The target is a protein annotated as mitochondrial 2-methoxy-6-polyprenyl-1,4-benzoquinol methylase, from Eubacteriales, and its sequence here may cover just one domain. The site combines a helical stretch near the N-terminus with a face formed by strands, both rich in aromatic and aliphatic side chains and bordered by charged ones.

Target sequence: MDCYNKFAHIYDKLIRVDVDYKNWSEFIVSKCIENNIEFDDYLDLACGTGNLTENLCPKFKNTWAVDLSEEMLSEADNKFRKKGLKANFICQDISELDINKKFDLITCCLDSTNYIIDERALKRYFKSVGNLLKDNGIFIFDVNSYYKLSEVLGNNDFSYDDDDVFYYWENSFEDDIVSMYISFFVKDGSMYRRFNEEHEEKAYRNEAIDYYLKEGQLNVVNRIDCYSDKEINEKTERITYVVSRR

Starting design, a 63-residue minibinder: SPMRFRDGNNEVEIVGTDPETVKEQLKELVRRFLGYSPELVIRMIQVVLEARDIDPDDLDLDD

A model of the two together, with the target as the first chain:
Amino acid sequence: MDCYNKFAHIYDKLIRVDVDYKNWSEFIVSKCIENNIEFDDYLDLACGTGNLTENLCPKFKNTWAVDLSEEMLSEADNKFRKKGLKANFICQDISELDINKKFDLITCCLDSTNYIIDERALKRYFKSVGNLLKDNGIFIFDVNSYYKLSEVLGNNDFSYDDDDVFYYWENSFEDDIVSMYISFFVKDGSMYRRFNEEHEEKAYRNEAIDYYLKEGQLNVVNRIDCYSDKEINEKTERITYVVSRR
Amino acid sequence: SPMRFRDGNNEVEIVGTDPETVKEQLKELVRRFLGYSPELVIRMIQVVLEARDIDPDDLDLDD
């Protein structure tokens, strides 16, 4: 195992300071109670290193967690074993789920839904969630808003240069997709090590999300400003959707 | 010299060179770039630590 897993471990530790996973989990539990769901079966989609998962896992009899990254799942599994927590970790694409079980709660957090670029794949994703929910189940996910991707992140560039590192960072916003291209050059003796990053997120309008949710037999209960008690507005950057099967 | 990461209004400076100071500044980096791809933020952490010649094992992550 190379340094990548060490950096993923650092990320796991540091993101807990910035994402209040305890507060997010309390919000989620409150919505479970409000919607009178059972606390038997929980599925966390795009679970990453399992930070949200570990906060909700103790509330449910059975926990399943899905991520596309084997490296993230390895870190999550190690963390769960050290903490005496149990979950079924599965390596799958959330747009291609193959799970033979139904759940009281499904979550998909930290804008993982925006990584589904193809609208046909988004339709499959929501239909899969609808089929995986029990009759009284709820689905809670968040997205980077259309405002954030189009206005805050889109069409931007920046470069930085000092003695030890230089990089350039270029965002473009076209066809409702933010494409991020970043090249890092880190000095290594008389040469530079180059790291390239390419990332895309699709900006979905609320109306499009509503449409595809209904195609999946899902209904929006609430739209909330980032797991808070506040309603969304035109400048909300992260939207939390509370969605029911009924 | 300070190292800066910027994307629009999301900006952070890494001015420290010792592991403890850099760790605190990496917390701010992760906060500022919340909602970006985890893989990108992990890369940014790597770039900072390599540019500062800091061994990842020297970070005291047990807060």
């Amino acid at each position: 195992m190379d340094c990548y897993n060490k950096f993923a471990h650092i990320y796991d530790k540091l993101i807990r300071v910035d994402v209040d996973y305890k507060n997010w989990s309390e919000f989620i539990v409150s919505k479970c109670i409000e919607n009178n769901i059972e606390f038997d079966d929980y599925l966390d989609l795009a679970c990453g290193t399992g930070n949200l998962t570990e906060n909700l896992c103790p509330k449910f009899k059975n926990t399943w967690a899905v991520d596309l990254s084997e490296e993230m799942l390895s870190e999550a599994d190690n963390k769960f074993r050290k903490k005496g927590l149990k979950a079924n970790f599965i390596c799958q694409d959330i747009s291609e789920l193959d799970i033979n079980k139904k759940f009281d709660l499904i979550t998909c957090c930290l804008d993982s839904t925006n990584y589904i670029i193809d609208e046909r794949a988004l339709k499959r994703y929501f239909k899969s969630v609808g089929n995986l929910l029990k009759d009284n189940g709820i689905f809670i996910f968040d997205v980077n808003s259309y405002y954030k991707l189009s206005e805050v992140l889109g069409n931007n560039d920046f470069s930085y240069d000092d003695d030890d590192v230089f990089y350039y960072w270029e965002n473009s916003f076209e066809d409702d997709i933010v494409s991020m291209y970043i090249s890092f050059f880190v000095k290594d003796g008389s040469m530079y090590r180059r790291f390239n990053e390419e990332h895309e997120e699709k900006a979905y309008r609320n109306e499009a999300i509503d449409y595809y949710l209904k195609e999946g037999q899902l209904n929006v209960v609430n739209r909330i400003d980032c797991y808070s008690d506040k309603e969304i507005n035109e400048k909300t950057e992260r939207i939390t959707y509370v969605v029911s099967r009924r | 010299s300070p190292m800066r990461f910027r994307d629009g209004n999301n900006e952070v400076e890494i001015v420290g060179t010792d592991p403890e100071t850099v760790k605190e500044q990496l917390k701010e980096l992760v906060r500022r770039f919340l909602g970006y791809s985890p893989e990108l933020v992990i890369r940014m952490i790597q770039v900072v630590l390599e540019a500062r010649d800091i061994d990842p094992d020297d970070l005291d992550l047990d807060d």

The binder meets this site through its first strand, two helices, the loop between them and its C-terminal tail. Each trial makes one swap in the parent, the best design so far. Every structure and every outcome here is estimated by computation rather than measured.

## Trial 1: Gly35 to isoleucine

Isoleucine goes in place of Gly35, in the loop between the binder's helices, where the backbone hydrogen-bonds to the target's Asn144. The result is a predicted loss, and glycine stays. The variant has no reliable modelled pose, but the loop may need glycine's small size or unusual backbone freedom.

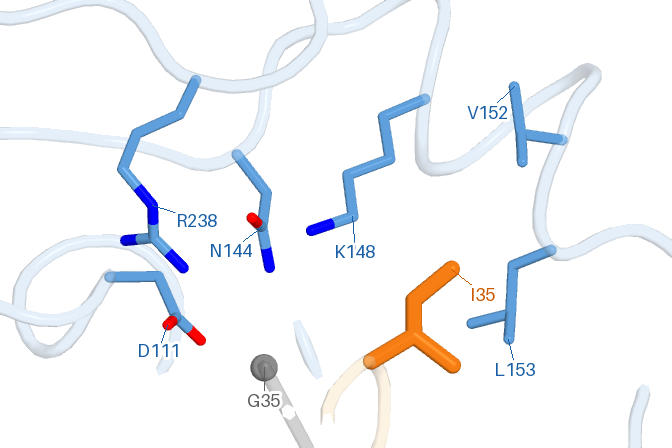
Isoleucine (orange) in place of Gly35 (gray), with target residues in blue, including Asn144, Lys148 and Leu153. Only one of the repeated predictions is pictured each time, with dashes for its possible hydrogen bonds; the discussion ignores those that don't recur across predictions.

## Trial 2: Leu40 to glycine

Leu40, in the binder's second helix, lies against the target's Trp169, Ile182, Phe184, Glu197 and His199. Glycine in its place brings a predicted loss, so leucine remains. No trustworthy complex emerges. Removing the side chain probably leaves a hollow over the target's strands, and glycine may also weaken the helix.

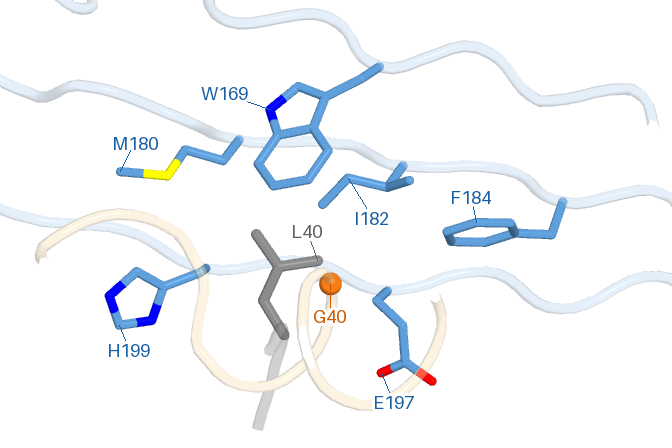
Glycine in place of Leu40, among the target's Trp169, Ile182, Phe184 and His199.

## Trial 3: Gly35 to arginine

This trial puts arginine in place of Gly35, the backbone partner of the target's Asn144. The predicted loss is large, and the parent stands. Again the binder cannot be placed with confidence. Since both a branched hydrophobic residue and a flexible charged one lose here, limited room or loop geometry is a likelier cause than charge alone.

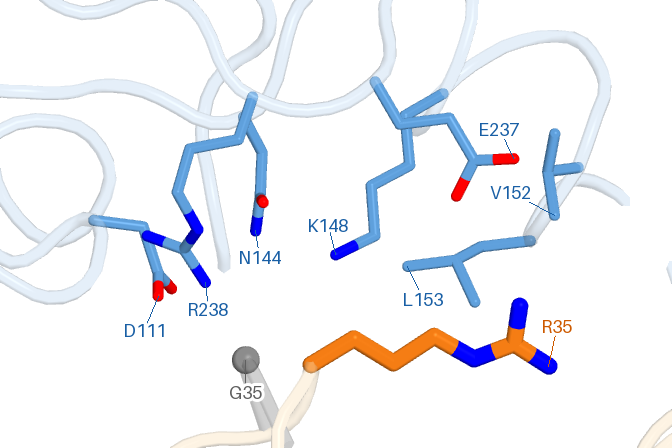
Arginine in place of Gly35, near the target's Asn144, Lys148 and Arg238.

## Trial 4: Lys27 to histidine

In the binder's first helix, histidine goes in place of Lys27, which rests on the target's Leu14 and Val17. The swap gives a predicted gain and enters the parent.

His27 keeps both contacts and also touches and hydrogen-bonds to the target's Asp18. That aspartate gains packing from the binder's Val30 and a salt bridge from its Arg31, while the backbone of binder Leu34 bonds to target Lys148. The compact polar ring seems to seat the helix better around Asp18.

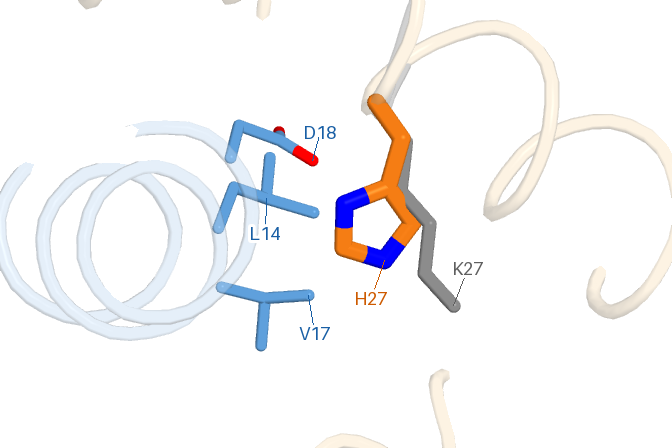
Histidine in place of Lys27, beside the target's Leu14, Val17 and Asp18.

## Trial 5: Gln46 to valine

The binder's Gln46 reaches from the second helix to the target's Phe7 and Phe195. With valine in its place there is a large predicted loss, and glutamine is kept. The pose is uncertain. Valine may be too short to reach both rings, and its branching next to the backbone suits helices poorly.

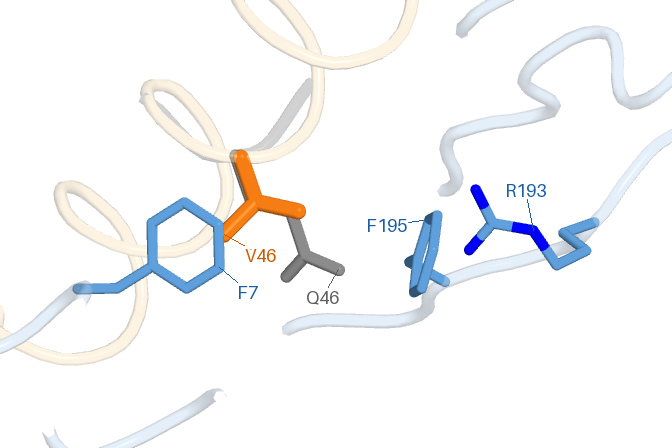
Valine in place of Gln46, with the target's Phe7, Arg193 and Phe195.

## Trial 6: Tyr36 to methionine

Next comes methionine in place of Tyr36, a binder loop residue nestled against the target's Leu153, Trp169 and Met180. A large predicted loss leaves the parent unchanged. There is no dependable pose to inspect, but a flexible chain plausibly cannot replace the broad, rigid surface of a ring.

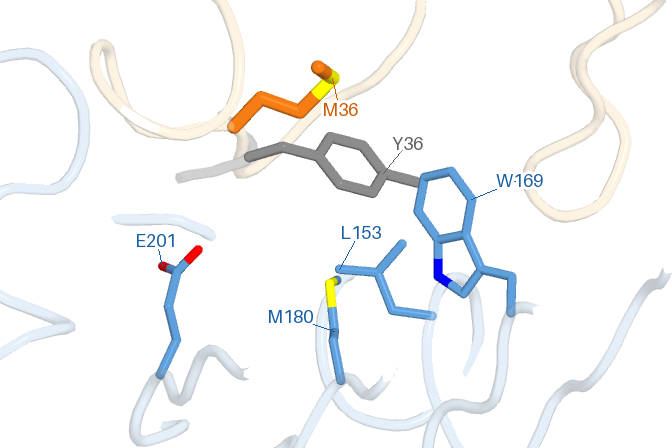
Methionine in place of Tyr36, laid onto the parent's pose beside the target's Leu153, Trp169 and Met180.

## Trial 7: Arg43 to lysine

Arg43, in the binder's second helix, touches the target's Phe184, Phe195 and Glu197 and forms a salt bridge with the last. Lysine in its place produces a large predicted loss, so arginine stays.

Lys43 still touches Phe184 and Glu197 but loses Phe195 and the salt bridge. The binder's Arg6 and Asp7 also lose contacts with the target's strands. Positive charge alone appears insufficient: arginine's longer reach and flat end probably let it serve both the rings and the acid.

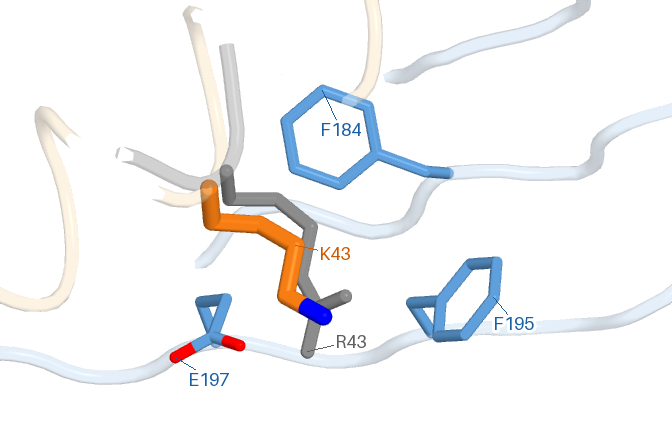
Lysine in place of Arg43, facing the target's Phe184, Phe195 and Glu197.

## Trial 8: Glu39 to tyrosine

Tyrosine is tried in place of Glu39, a residue of the binder's second helix that only grazes the target's Tyr4, Glu197 and His199. This is a predicted loss, and the swap is dropped.

The new ring meets the target's Tyr4 and hydrogen-bonds to its Ser69. However, binder Ser37 loses its hydrogen bonds to target Tyr115 and His199, and binder Leu40 leaves His199. The added bulk may nudge its neighbours out of position.

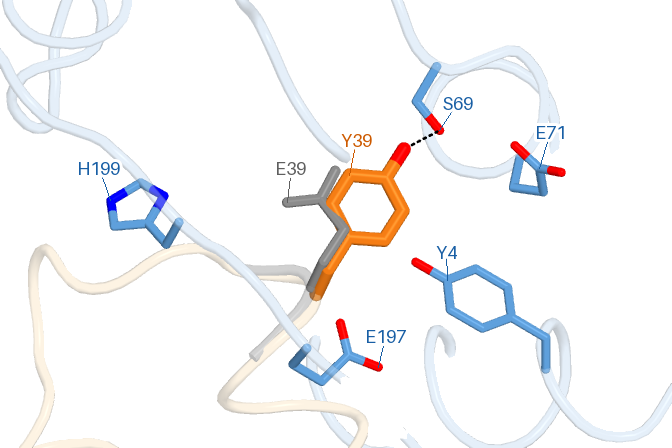
Tyrosine in place of Glu39, near the target's Tyr4, Ser69 and His199.

## Trial 9: Phe5 to isoleucine

On the binder's first strand, isoleucine goes in place of Phe5, which leans on the target's Tyr167 and Phe184. The outcome is a large predicted loss, and phenylalanine remains. No convincing arrangement is found for the variant. The two target rings may need an aromatic partner with more reach than isoleucine.

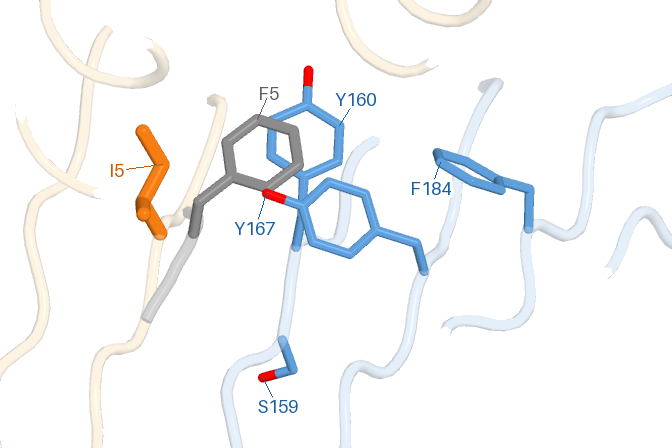
Isoleucine in place of Phe5, with the target's Tyr160, Tyr167 and Phe184.

## Trial 10: Leu49 to lysine

Leu49, late in the binder's second helix, contacts the target's Phe7. Putting lysine in its place causes a large predicted loss, and the parent is retained. The new contacts cannot be read reliably, though a charged group is probably costly beside this hydrophobic patch.

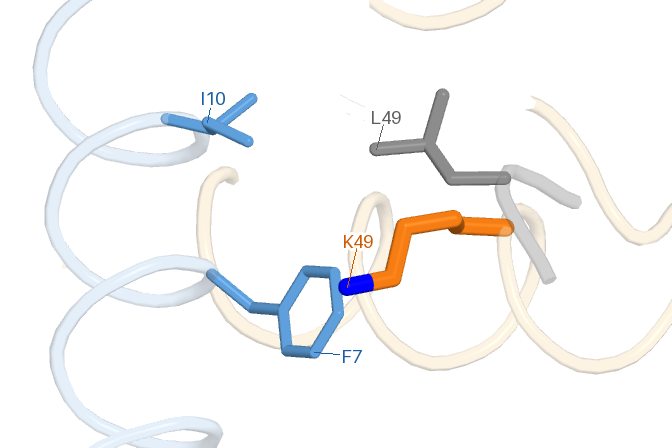
Lysine in place of Leu49, overlaid on the parent's pose near the target's Phe7 and Ile10.

## Trial 11: Ser37 to proline

Just before the binder's second helix, proline goes in place of Ser37. The serine touches and hydrogen-bonds to the target's His199, and its backbone bonds to target Tyr115. A predicted gain follows, and Pro37 joins His27 in the parent.

Proline lies against the target's Tyr115, Met180 and His199 without either hydrogen bond. Its ring may compensate by adding nonpolar surface and stiffening the loop. The binder's Arg6 and Asp7 lose the same contacts as in trial 7, which suggests these are dispensable.

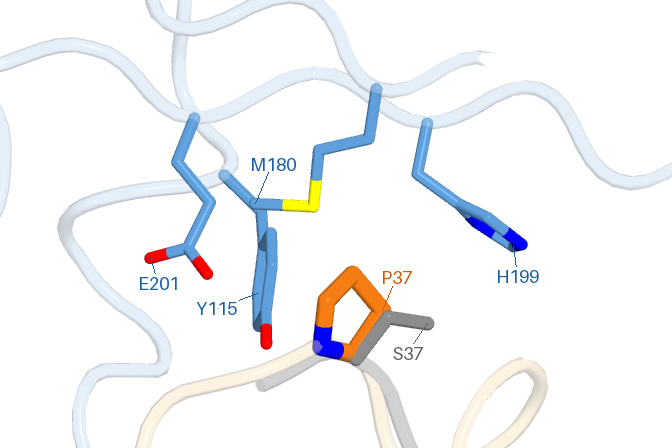
Proline in place of Ser37, beside the target's Tyr115, Met180 and His199.

## Trial 12: Val41 to aspartate

The binder's Val41, in the second helix, sits against the target's Tyr11. Aspartate in its place leads to a large predicted loss and is not kept. The modelling settles on no credible pose, perhaps because the swap would bury a carboxylate against an aromatic ring.

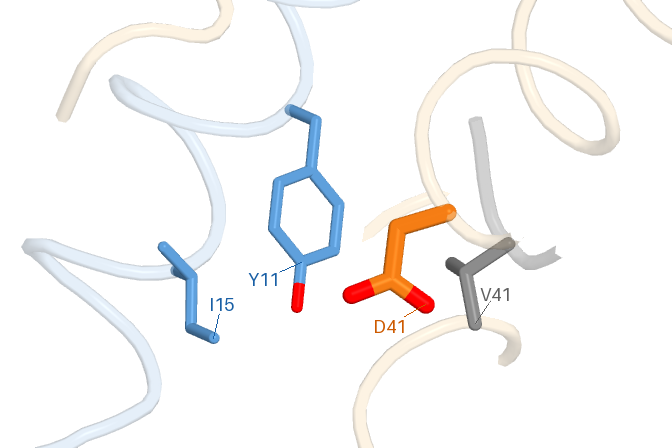
Aspartate in place of Val41, superimposed on the parent's pose with the target's Tyr11 and Ile15.

## Trial 13: Leu34 to isoleucine

Here isoleucine stands in place of Leu34, a binder loop residue that touches the target's Ile15, Val19 and Leu110 and bonds through its backbone to Lys148. The prediction is essentially unchanged, and the parent keeps leucine. Of those partners, Ile34 retains only Val19, so the contacts do not explain the tolerance.

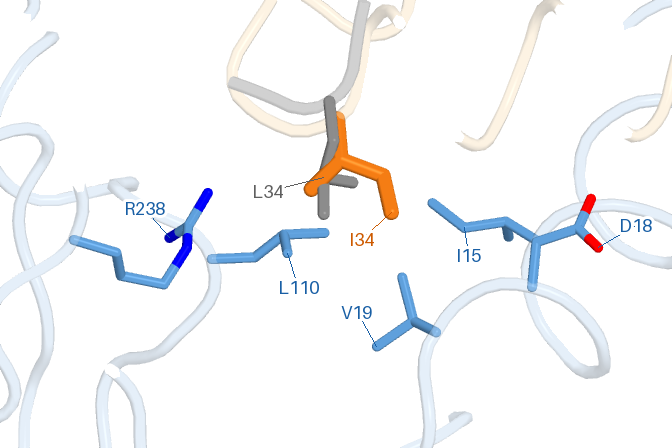
Isoleucine in place of Leu34, among the target's Ile15, Val19 and Leu110.

## Trial 14: Leu61 to isoleucine

In the binder's tail, isoleucine goes in place of Leu61, which contacts the target's Ile10 and Lys13. The predicted gain is large, and this variant becomes the parent.

Ile61 keeps both partners and adds the target's Leu14. Elsewhere, binder Met44 reaches target Phe184 and binder Glu50 reaches target Phe7, while binder Leu34 loses its bond to Lys148. The different branching may fit the tail more snugly against the target's helix, though these modest changes only partly explain so large an effect.

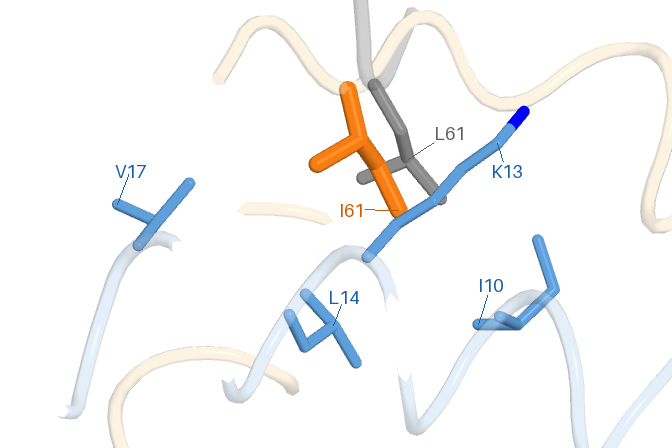
Isoleucine in place of Leu61, alongside the target's Ile10, Lys13 and Leu14.

## Trial 15: Leu26 to valine

Valine goes in place of Leu26, which extends from the binder's first helix to the target's Leu14. The swap brings a large predicted loss, so leucine stays.

Val26 hardly reaches Leu14. The binder's His27 and Val30 stop packing against target Asp18, and its Leu34 leaves target Leu110. New contacts from the binder's Asp7 and Val30 apparently do not compensate. The shorter side chain probably lets the first helix shift.

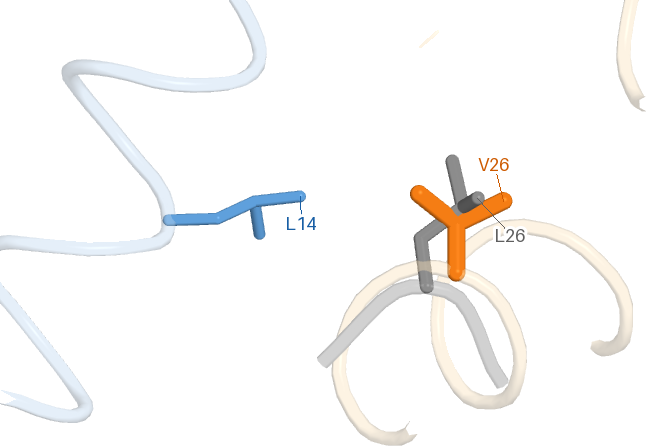
Valine in place of Leu26, opposite the target's Leu14.

## The resulting design

The best design is that of trial 14. It carries His27, Pro37 and Ile61, shows a large predicted gain over the start and has a confidently modelled interface.

Final sequence: SPMRFRDGNNEVEIVGTDPETVKEQLHELVRRFLGYPPELVIRMIQVVLEARDIDPDDLDIDD

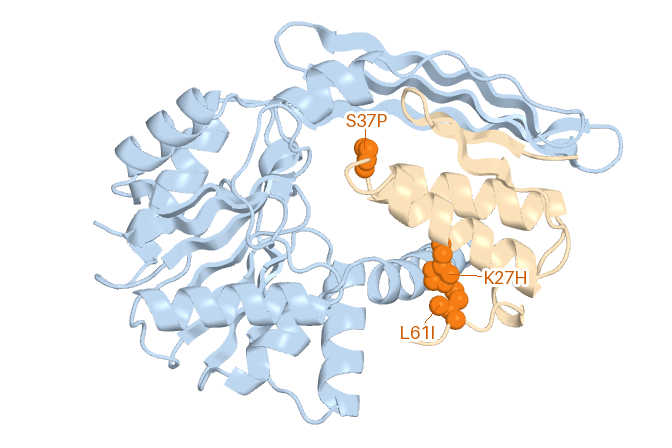
The whole final complex, with the target pale blue, the binder pale orange and the side chains of His27, Pro37 and Ile61 as orange spheres.

## What this target wants

The predictions favor a second helix that bridges both halves of the site, with hydrophobic Leu40 on the target's strands and Val41 and Leu49 on its N-terminal rings. They also favor long polar side chains in that helix: Arg43 to pair with target Glu197, and Gln46 beside target Phe7.

Around this core, the preferred binder has aromatic rings at positions 5 and 36, glycine at 35 and proline at 37. The target's Leu14 is best covered by the binder's Leu26, His27 and Ile61, with the histidine also bonding to target Asp18. Binder position 34 accepts leucine or isoleucine.

The predictions argue against bulk at binder position 35, tyrosine at 39, charge at 41 or 49, and shorter side chains at 26, 40, 43 or 46. Even among chemically similar residues, reach and shape appear to matter on this surface.